Target, an Lrp/AsnC family transcriptional regulator from Dasania: MTGTDELDRKIIDLLTTNSRESITQLAAALGVSRATVQERIRRLEKSRVIQSYTININPDYQRNLVSAHAMIAVDPKRNREVCNQLKKIPAIKSLYSVNGDYDVIAMLQEPTTEELDVQLEEIGCMEGVTRTSTLILLSKLL

Starting minibinder: SEERRRRLEELIAELFARMGDSMAEAFLALMPESWQFARQQGREISYEEYAVQYLELLARQAGQ

Predicted structure:
């Protein structure tokens, strides 16, 4: 603590409690000017006494999003019908018409793997869909 | 980095060779959309790091 004074310690304590406090709020709380607070924070950051700022994430929000690419082969006689039906599916965020082993590539996003599986099964059962192949993008985020 | 860029070029070339131009271009067009989605979920990953992971995943799973 020798390199920091009492004002520096109070600034650190307030930011530790709430790192979103404004310069104005800190200045008011500490009875000093905004310029004083701003300069002290700058020096604490430059000297690496304040090394970084971080957040705590509610565990309920740390769910993996489920995203997939579906490669869809379509009977040429039903291509227009299938594409029109695919466009109506809310889980499909992007559709690309392609050439090759498949005719359509779709990006799907669902809140759960269960919902994604249901949607992919429904696509595979559509009249005119002859084959599907699925690539799950976020099965392991790490 | 220069090594990451070279790796990306290799992966992109492999994608085109494996899938053909049309499908490869579609996956490349989907890549930035997929990255933006990951960022919206709070993942701190650069586009270049994401691109390597995305293309490596395509190379591995397309072989299956």
């Amino acid at each position: 603590m020798t390199g920091t004074d009492e004002l520096d310690r109070k600034i650190i304590d307030l930011l530790t409690t709430n790192s979103r406090e404004s310069i104005t709020q800190l200045a008011a709380a500490l009875g000093v000017s905004r310029a004083t607070v701003q300069e002290r924070i700058r020096r604490l950051e430059k000297s690496r006494v304040i090394q970084s700022y971080t957040i705590n994430i509610n565990p309920d929000y740390q769910r993996n999003l489920v995203s997939a690419h579906a490669m869809i082969a379509v009977d040429p006689k039903r291509n227009r019908e299938v594409c029109n039906q695919l466009k109506k599916i809310p889980a499909i965020k992007s559709l690309y018409s392609v050439n090759g082993d498949y005719d359509v590539i779709a990006m799907l996003q669902e809140p759960t793997t269960e919902e994604l599986d249901v949607q992919l099964e429904e696509i595979g059962c559509m009249e005119g869909v002859t084959r599907t192949s699925t690539l799950i993008l976020l099965s392991k985020l790490l | 980095s220069e090594e990451r860029r070279r790796r990306l070029e290799e992966l992109i070339a492999e994608l085109f060779a494996r899938m053909g131009d049309s499908m490869a271009e579609a996956f490349l067009a989907l890549m930035p959309e997929s990255w933006q989605f990951a960022r919206q979920q709070g993942r701190e990953i650069s586009y270049e790091e994401y691109a390597v992971q995305y293309l490596e995943l395509l190379a591995r799973q397309a072989g299956q």

The site is a largely hydrophobic face of the target's β-strands and neighboring loops. Binder helix 2 lies across it, with Met23, Phe27 and Leu30 covering target His69, Met71, Tyr96, Ile105 and Met107, while helix 3 meets His69 and Leu135. Residues numbered above 64 are the target's, and the rest are the binder's unless I say otherwise. All structures and changes in binding here are computed, not measured.

Following F37W/L58V, the binder is predicted to bind more strongly. Phe37 rested on Leu65 and Gln109. The larger Trp37 reaches Val66, Ser67 and the Leu137 to Ser139 stretch, and hydrogen-bonds to the Leu65 backbone, which a phenyl ring cannot do. Val58 keeps the old leucine's contact with Leu135. The indole looks the likelier cause, though the swaps are not separated. This variant becomes the parent.

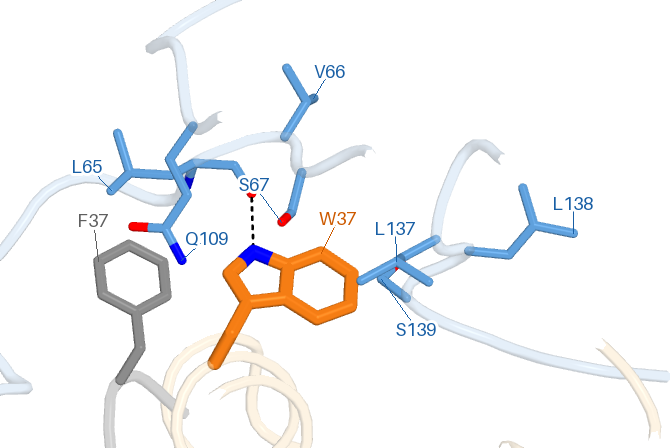
F37W near target Leu65, Ser67 and Leu137, with the old side chain gray, the new one orange and target residues blue. Dashes in these pictures mark polar contacts in a single prediction; some don't hold up in repeat predictions, and the text doesn't count them.

Versus the parent, S22K/W37F/Q40L is expected to bind far worse. Returning to phenylalanine gives up the hydrogen bond to Leu65 and the reach toward Leu137. Lys22 stays against Val98 and Asn99 but loses the serine's bond to the Asn99 backbone, while position 40 remains peripheral. Either lost bond could matter.

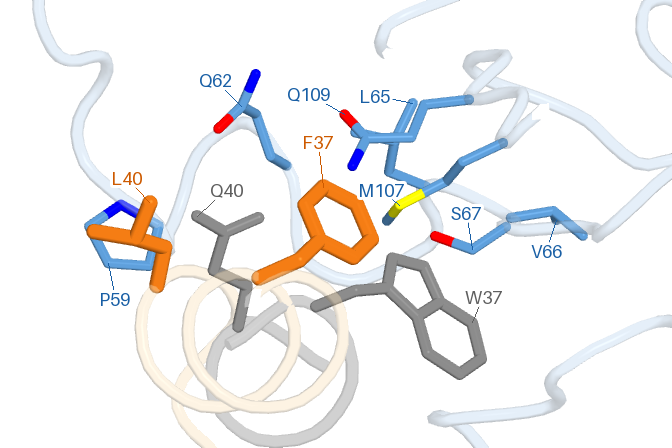
W37F and Q40L with target Pro59, Gln62, Leu65 and Gln109.

The S22L/Q53S/L57Y variant is predicted to bind much less strongly. It cannot be docked reliably, so only the old contacts guide us. Leucine lacks the hydroxyl Ser22 offered Asn99, and tyrosine may be too bulky against Leu135. Gln53 only grazed Leu141.

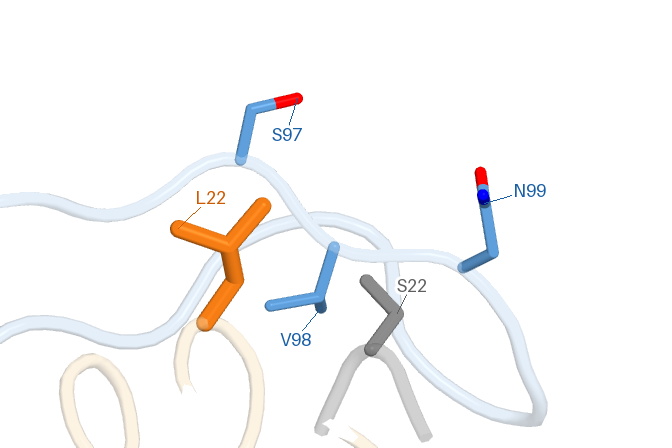
S22L, laid onto the parent's pose, beside target Val98 and Asn99.

With L30W/S34Y/A62V, predicted binding is much weaker, and no dependable complex emerges. Leu30 sat among His69, Tyr96 and Met107, with Ser34 a turn away, skimming Met107 and Leu137. Two large aromatics there plausibly hold the helix off the sheet. Val62 also adds bulk where alanine met Met71.

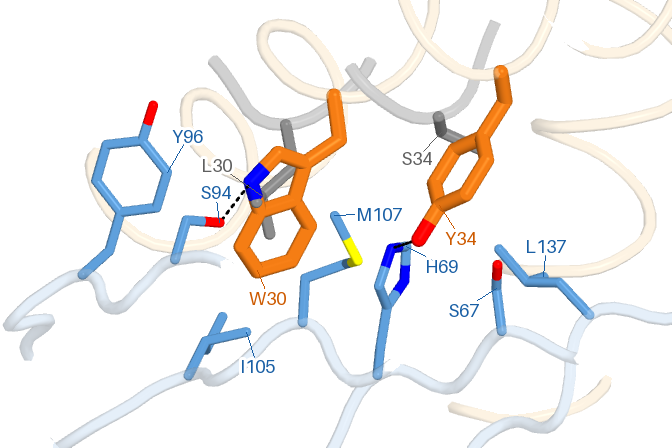
L30W and S34Y with target His69, Tyr96, Met107 and Leu137.

Against the parent, W37V/Q64M is modelled to bind worse. Val37 reaches only Met107, giving up the indole's hydrogen bond and broad coverage. Position 64 makes no lasting contact as either residue, which points to the loss of tryptophan.

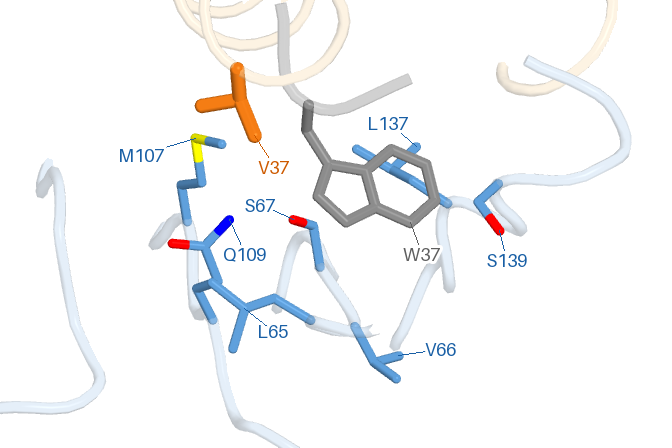
W37V with target Leu65, Ser67, Met107 and Leu137.

The R43A/Y54E variant is expected to bind far less strongly, and its placement is uncertain. Arg43 only brushed the target's C-terminal end, whereas Tyr54 both lay against His69 and hydrogen-bonded to it. I suspect the exchange of that ring for a charge.

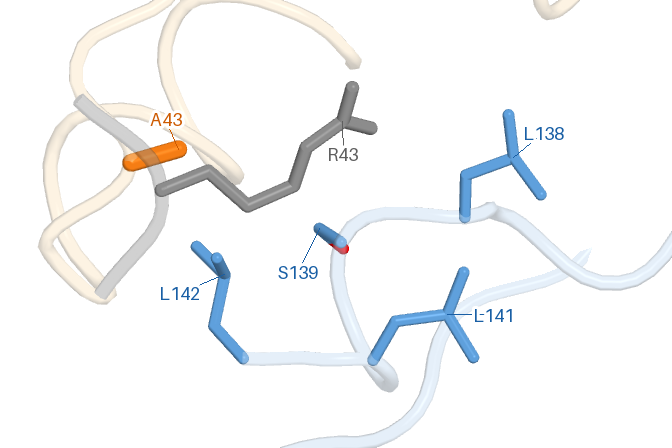
R43A near target Leu138, Ser139 and Leu141.

After L30M/Y54F/A62I, computed binding drops sharply. Met30 keeps His69 and Tyr96 but trades Met107 for Ile105 and Ala106. Phe54 still touches His69 and adds Leu137, but has no hydroxyl for the hydrogen bond, and Ile62 loses Met71. Trp37 also loses its bond to Leu65, suggesting that the disturbance spreads along the interface.

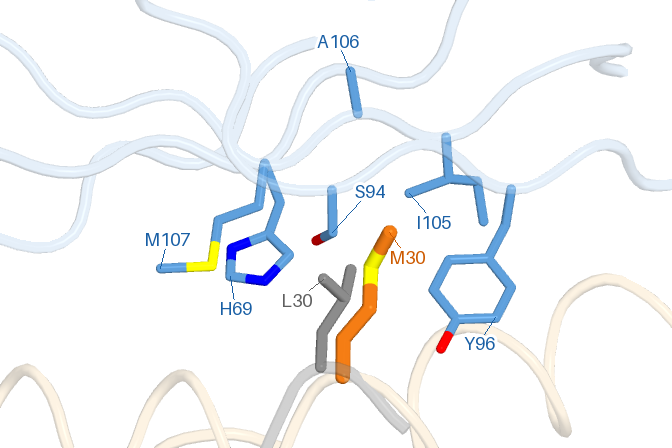
L30M among target His69, Tyr96, Ile105 and Met107.

Relative to the parent, F27L/E33T is predicted to bind far worse, with no trustworthy docking. Leucine probably underfills the space Phe27 occupied between His69, Met71 and Ile105. Threonine may be too short to reproduce Glu33's hydrogen bond to Ser94.

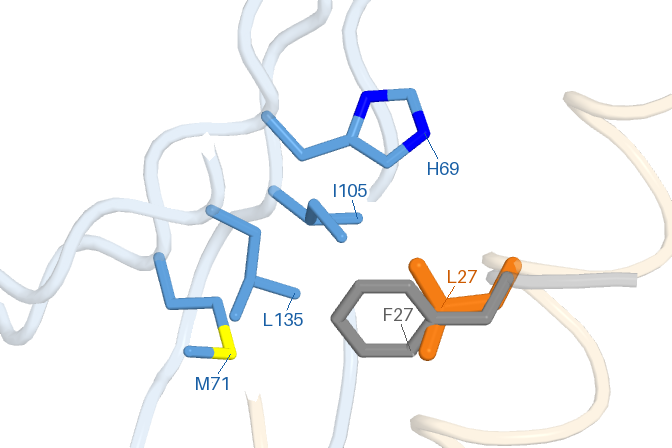
F27L with target His69, Met71 and Ile105.

The F27S/L30I variant is modelled to bind much more weakly, and it too finds no settled position. Serine removes the aromatic ring from the hydrophobic center, and isoleucine, branched close to the backbone, may fit poorly where Leu30 met Tyr96 and Met107.

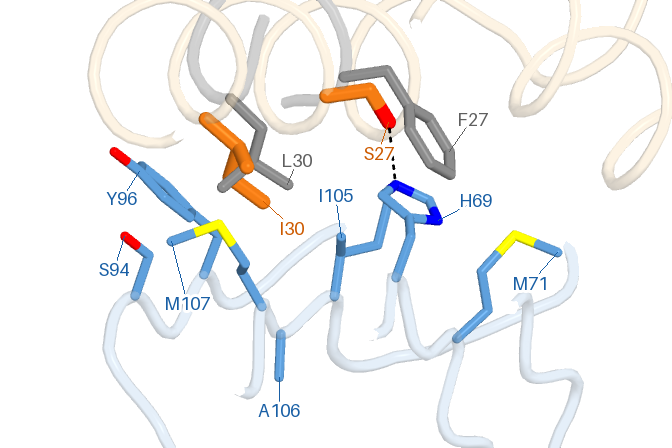
F27S and L30I with target His69, Met71, Tyr96 and Met107.

Following M23Q/L30N/E33K, the binder is expected to hold far more weakly, and the complex is poorly defined. Met23 nestled among Met71, Val98, Tyr102 and Ile105. Burying amides there and at position 30 should be costly, and Lys33 reverses the charge beside Ser94.

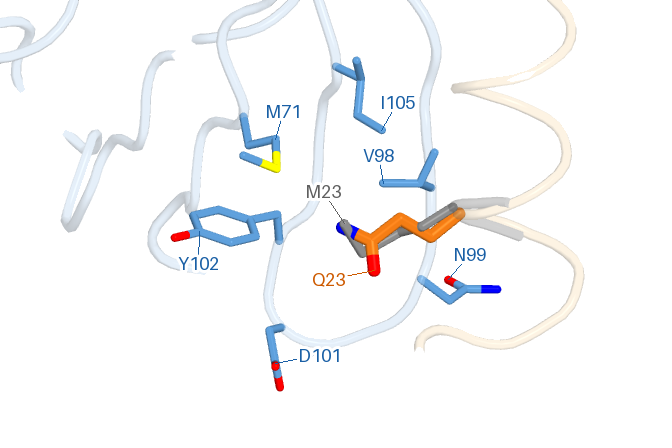
M23Q, laid onto the parent's pose, among target Met71, Val98, Tyr102 and Ile105.

Versus the parent, A26F/E33Q/Q41D is computed to bind far worse, again without a reliable geometry. Ala26 lay close against Tyr96, probably leaving no room for a ring. Asp41 cannot donate a hydrogen bond as Gln41 could to the Leu65 backbone, and Gln33 removes a charge.

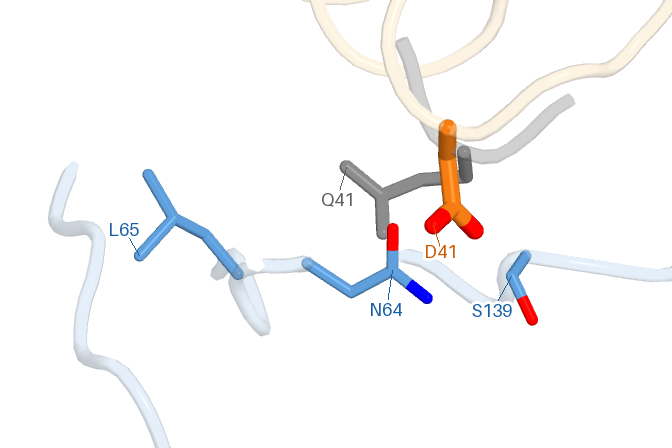
Q41D, laid onto the parent's pose, near target Leu65 and Ser139.

The L30V/Q61R variant is predicted to bind much less strongly, and its binding mode is unresolved. Valine shortens the side chain facing His69, Tyr96 and Met107, while arginine brings a charge to where Gln61 met the nonpolar Leu135. Either could be responsible.

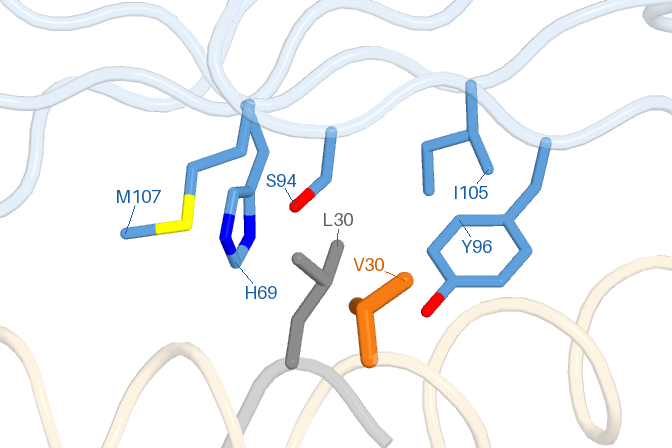
L30V with target His69, Tyr96 and Met107.

With A29G/L57I, the prediction is weaker binding. Gly29 gains a backbone hydrogen bond to Tyr96 but loses the methyl that rested on it, and glycine tends to destabilize helices. Ile57 keeps Leu135 and adds Leu142, while Trp37 slips off Leu138. New contacts evidently need not mean a better fit.

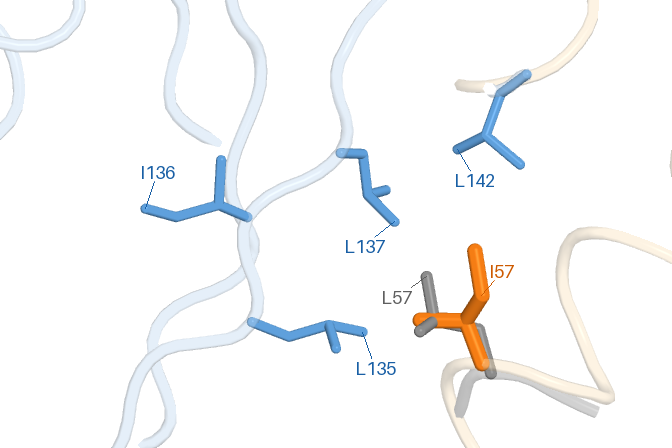
L57I with target Leu135 and Leu142.

Compared with the parent, A13P/Q61H is modelled to bind better. Gln61 touched only Leu135. His61 keeps that contact, takes over Met71 from Ala62 and hydrogen-bonds to Ser133, so a polar ring seems well suited to this mixed patch. Position 13 stays clear of the target, and any contribution from proline would be indirect. Both swaps enter the parent.

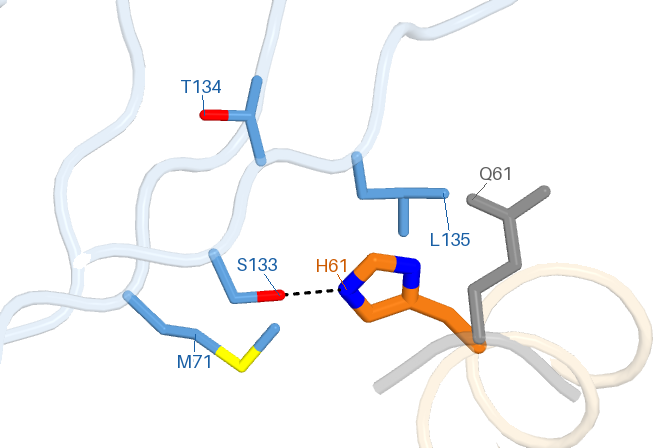
Q61H with target Met71, Ser133 and Leu135.

The M19A/Q40N/A62L variant is predicted to bind more strongly. Position 19 is off the interface throughout, Asn40 drops a glancing contact with target Pro59 and Arg63, and Leu62 just reaches Met71. These contacts do little to explain the gain. All three swaps are carried forward.

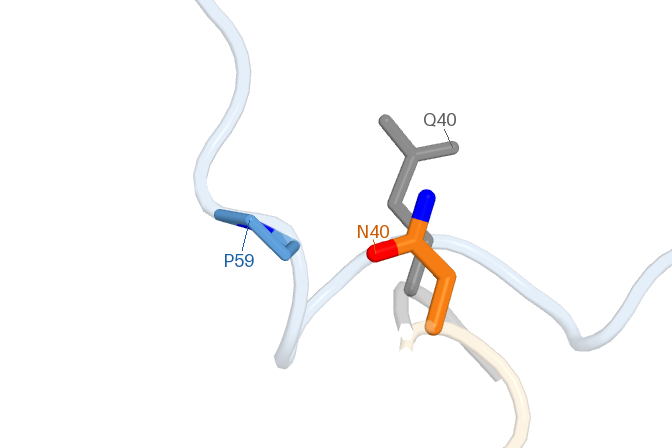
Q40N near target Pro59.

After W37T/Y54H, predicted binding is far weaker. Thr37 merely grazes Gln109, abandoning Leu65, Ser67 and Leu137, and Leu30 loses Met107. His54 preserves the hydrogen bond to His69 and adds Leu137, so the missing indole is the more obvious suspect.

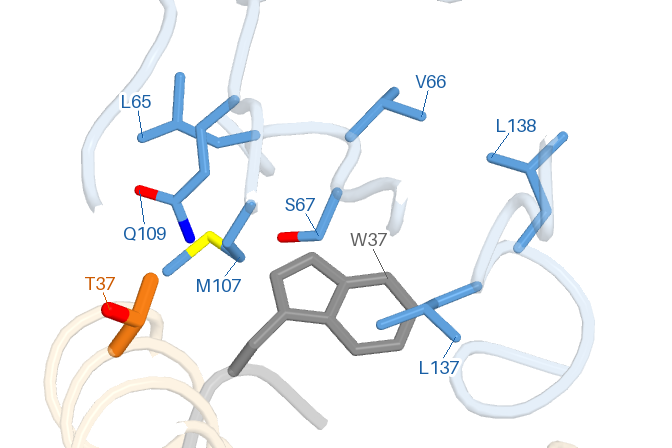
W37T with target Leu65, Ser67, Gln109 and Leu137.

Versus the parent, E33G/L57M is expected to bind worse. Gly33 forfeits both the bond to Ser94 and the contact with Met107. Met57 keeps Leu135 and exchanges Leu141 for Leu137, apparently the milder change.

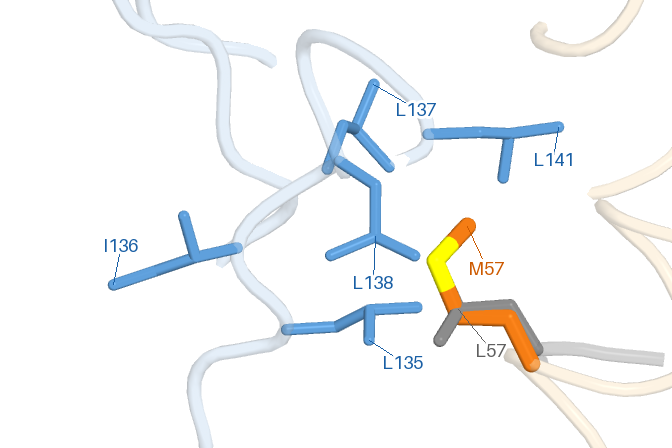
L57M with target Leu135, Leu137 and Leu141.

The best design therefore carries A13P/M19A/F37W/Q40N/L58V/Q61H/A62L. It is predicted to bind far better than the start, through a confidently modelled interface.

Final minibinder: SEERRRRLEELIPELFARAGDSMAEAFLALMPESWQWARNQGREISYEEYAVQYLELVARHLGQ

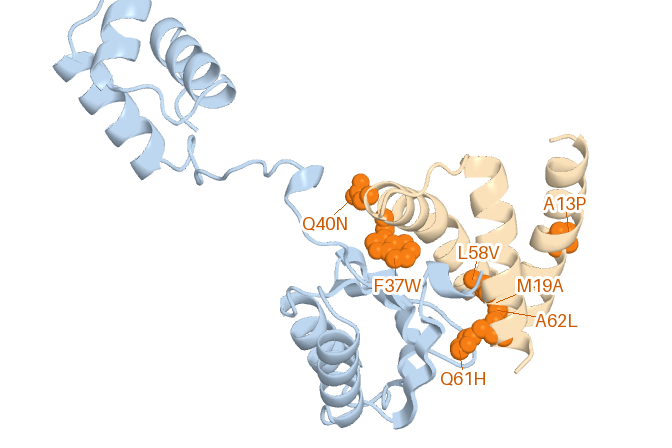
The final complex, target pale blue and binder pale orange, with side chains that differ from the start as orange spheres.

The predictions favor a hydrophobic center of Met23, Phe27 and Leu30 on the target's sheet, with small alanines at 26 and 29 against Tyr96. Every variant replacing Leu30 fared much worse, although each carried other swaps. Position 37 appears to want tryptophan, a broad ring that also donates a hydrogen bond to the Leu65 backbone. On helix 3, aliphatic Leu57 and Val58 cover Leu135, and His61 spans Met71, Leu135 and Ser133.

Around that center, the favored design keeps hydrogen bonds from Ser22 to Asn99, Glu33 to Ser94, Gln41 to Leu65 and Tyr54 to His69. The models argue against shrinking Phe27 or Trp37, burying polar groups in the center, crowding helix 2 with extra aromatics, putting glycine in that helix, or stripping the rim of its hydrogen bonds.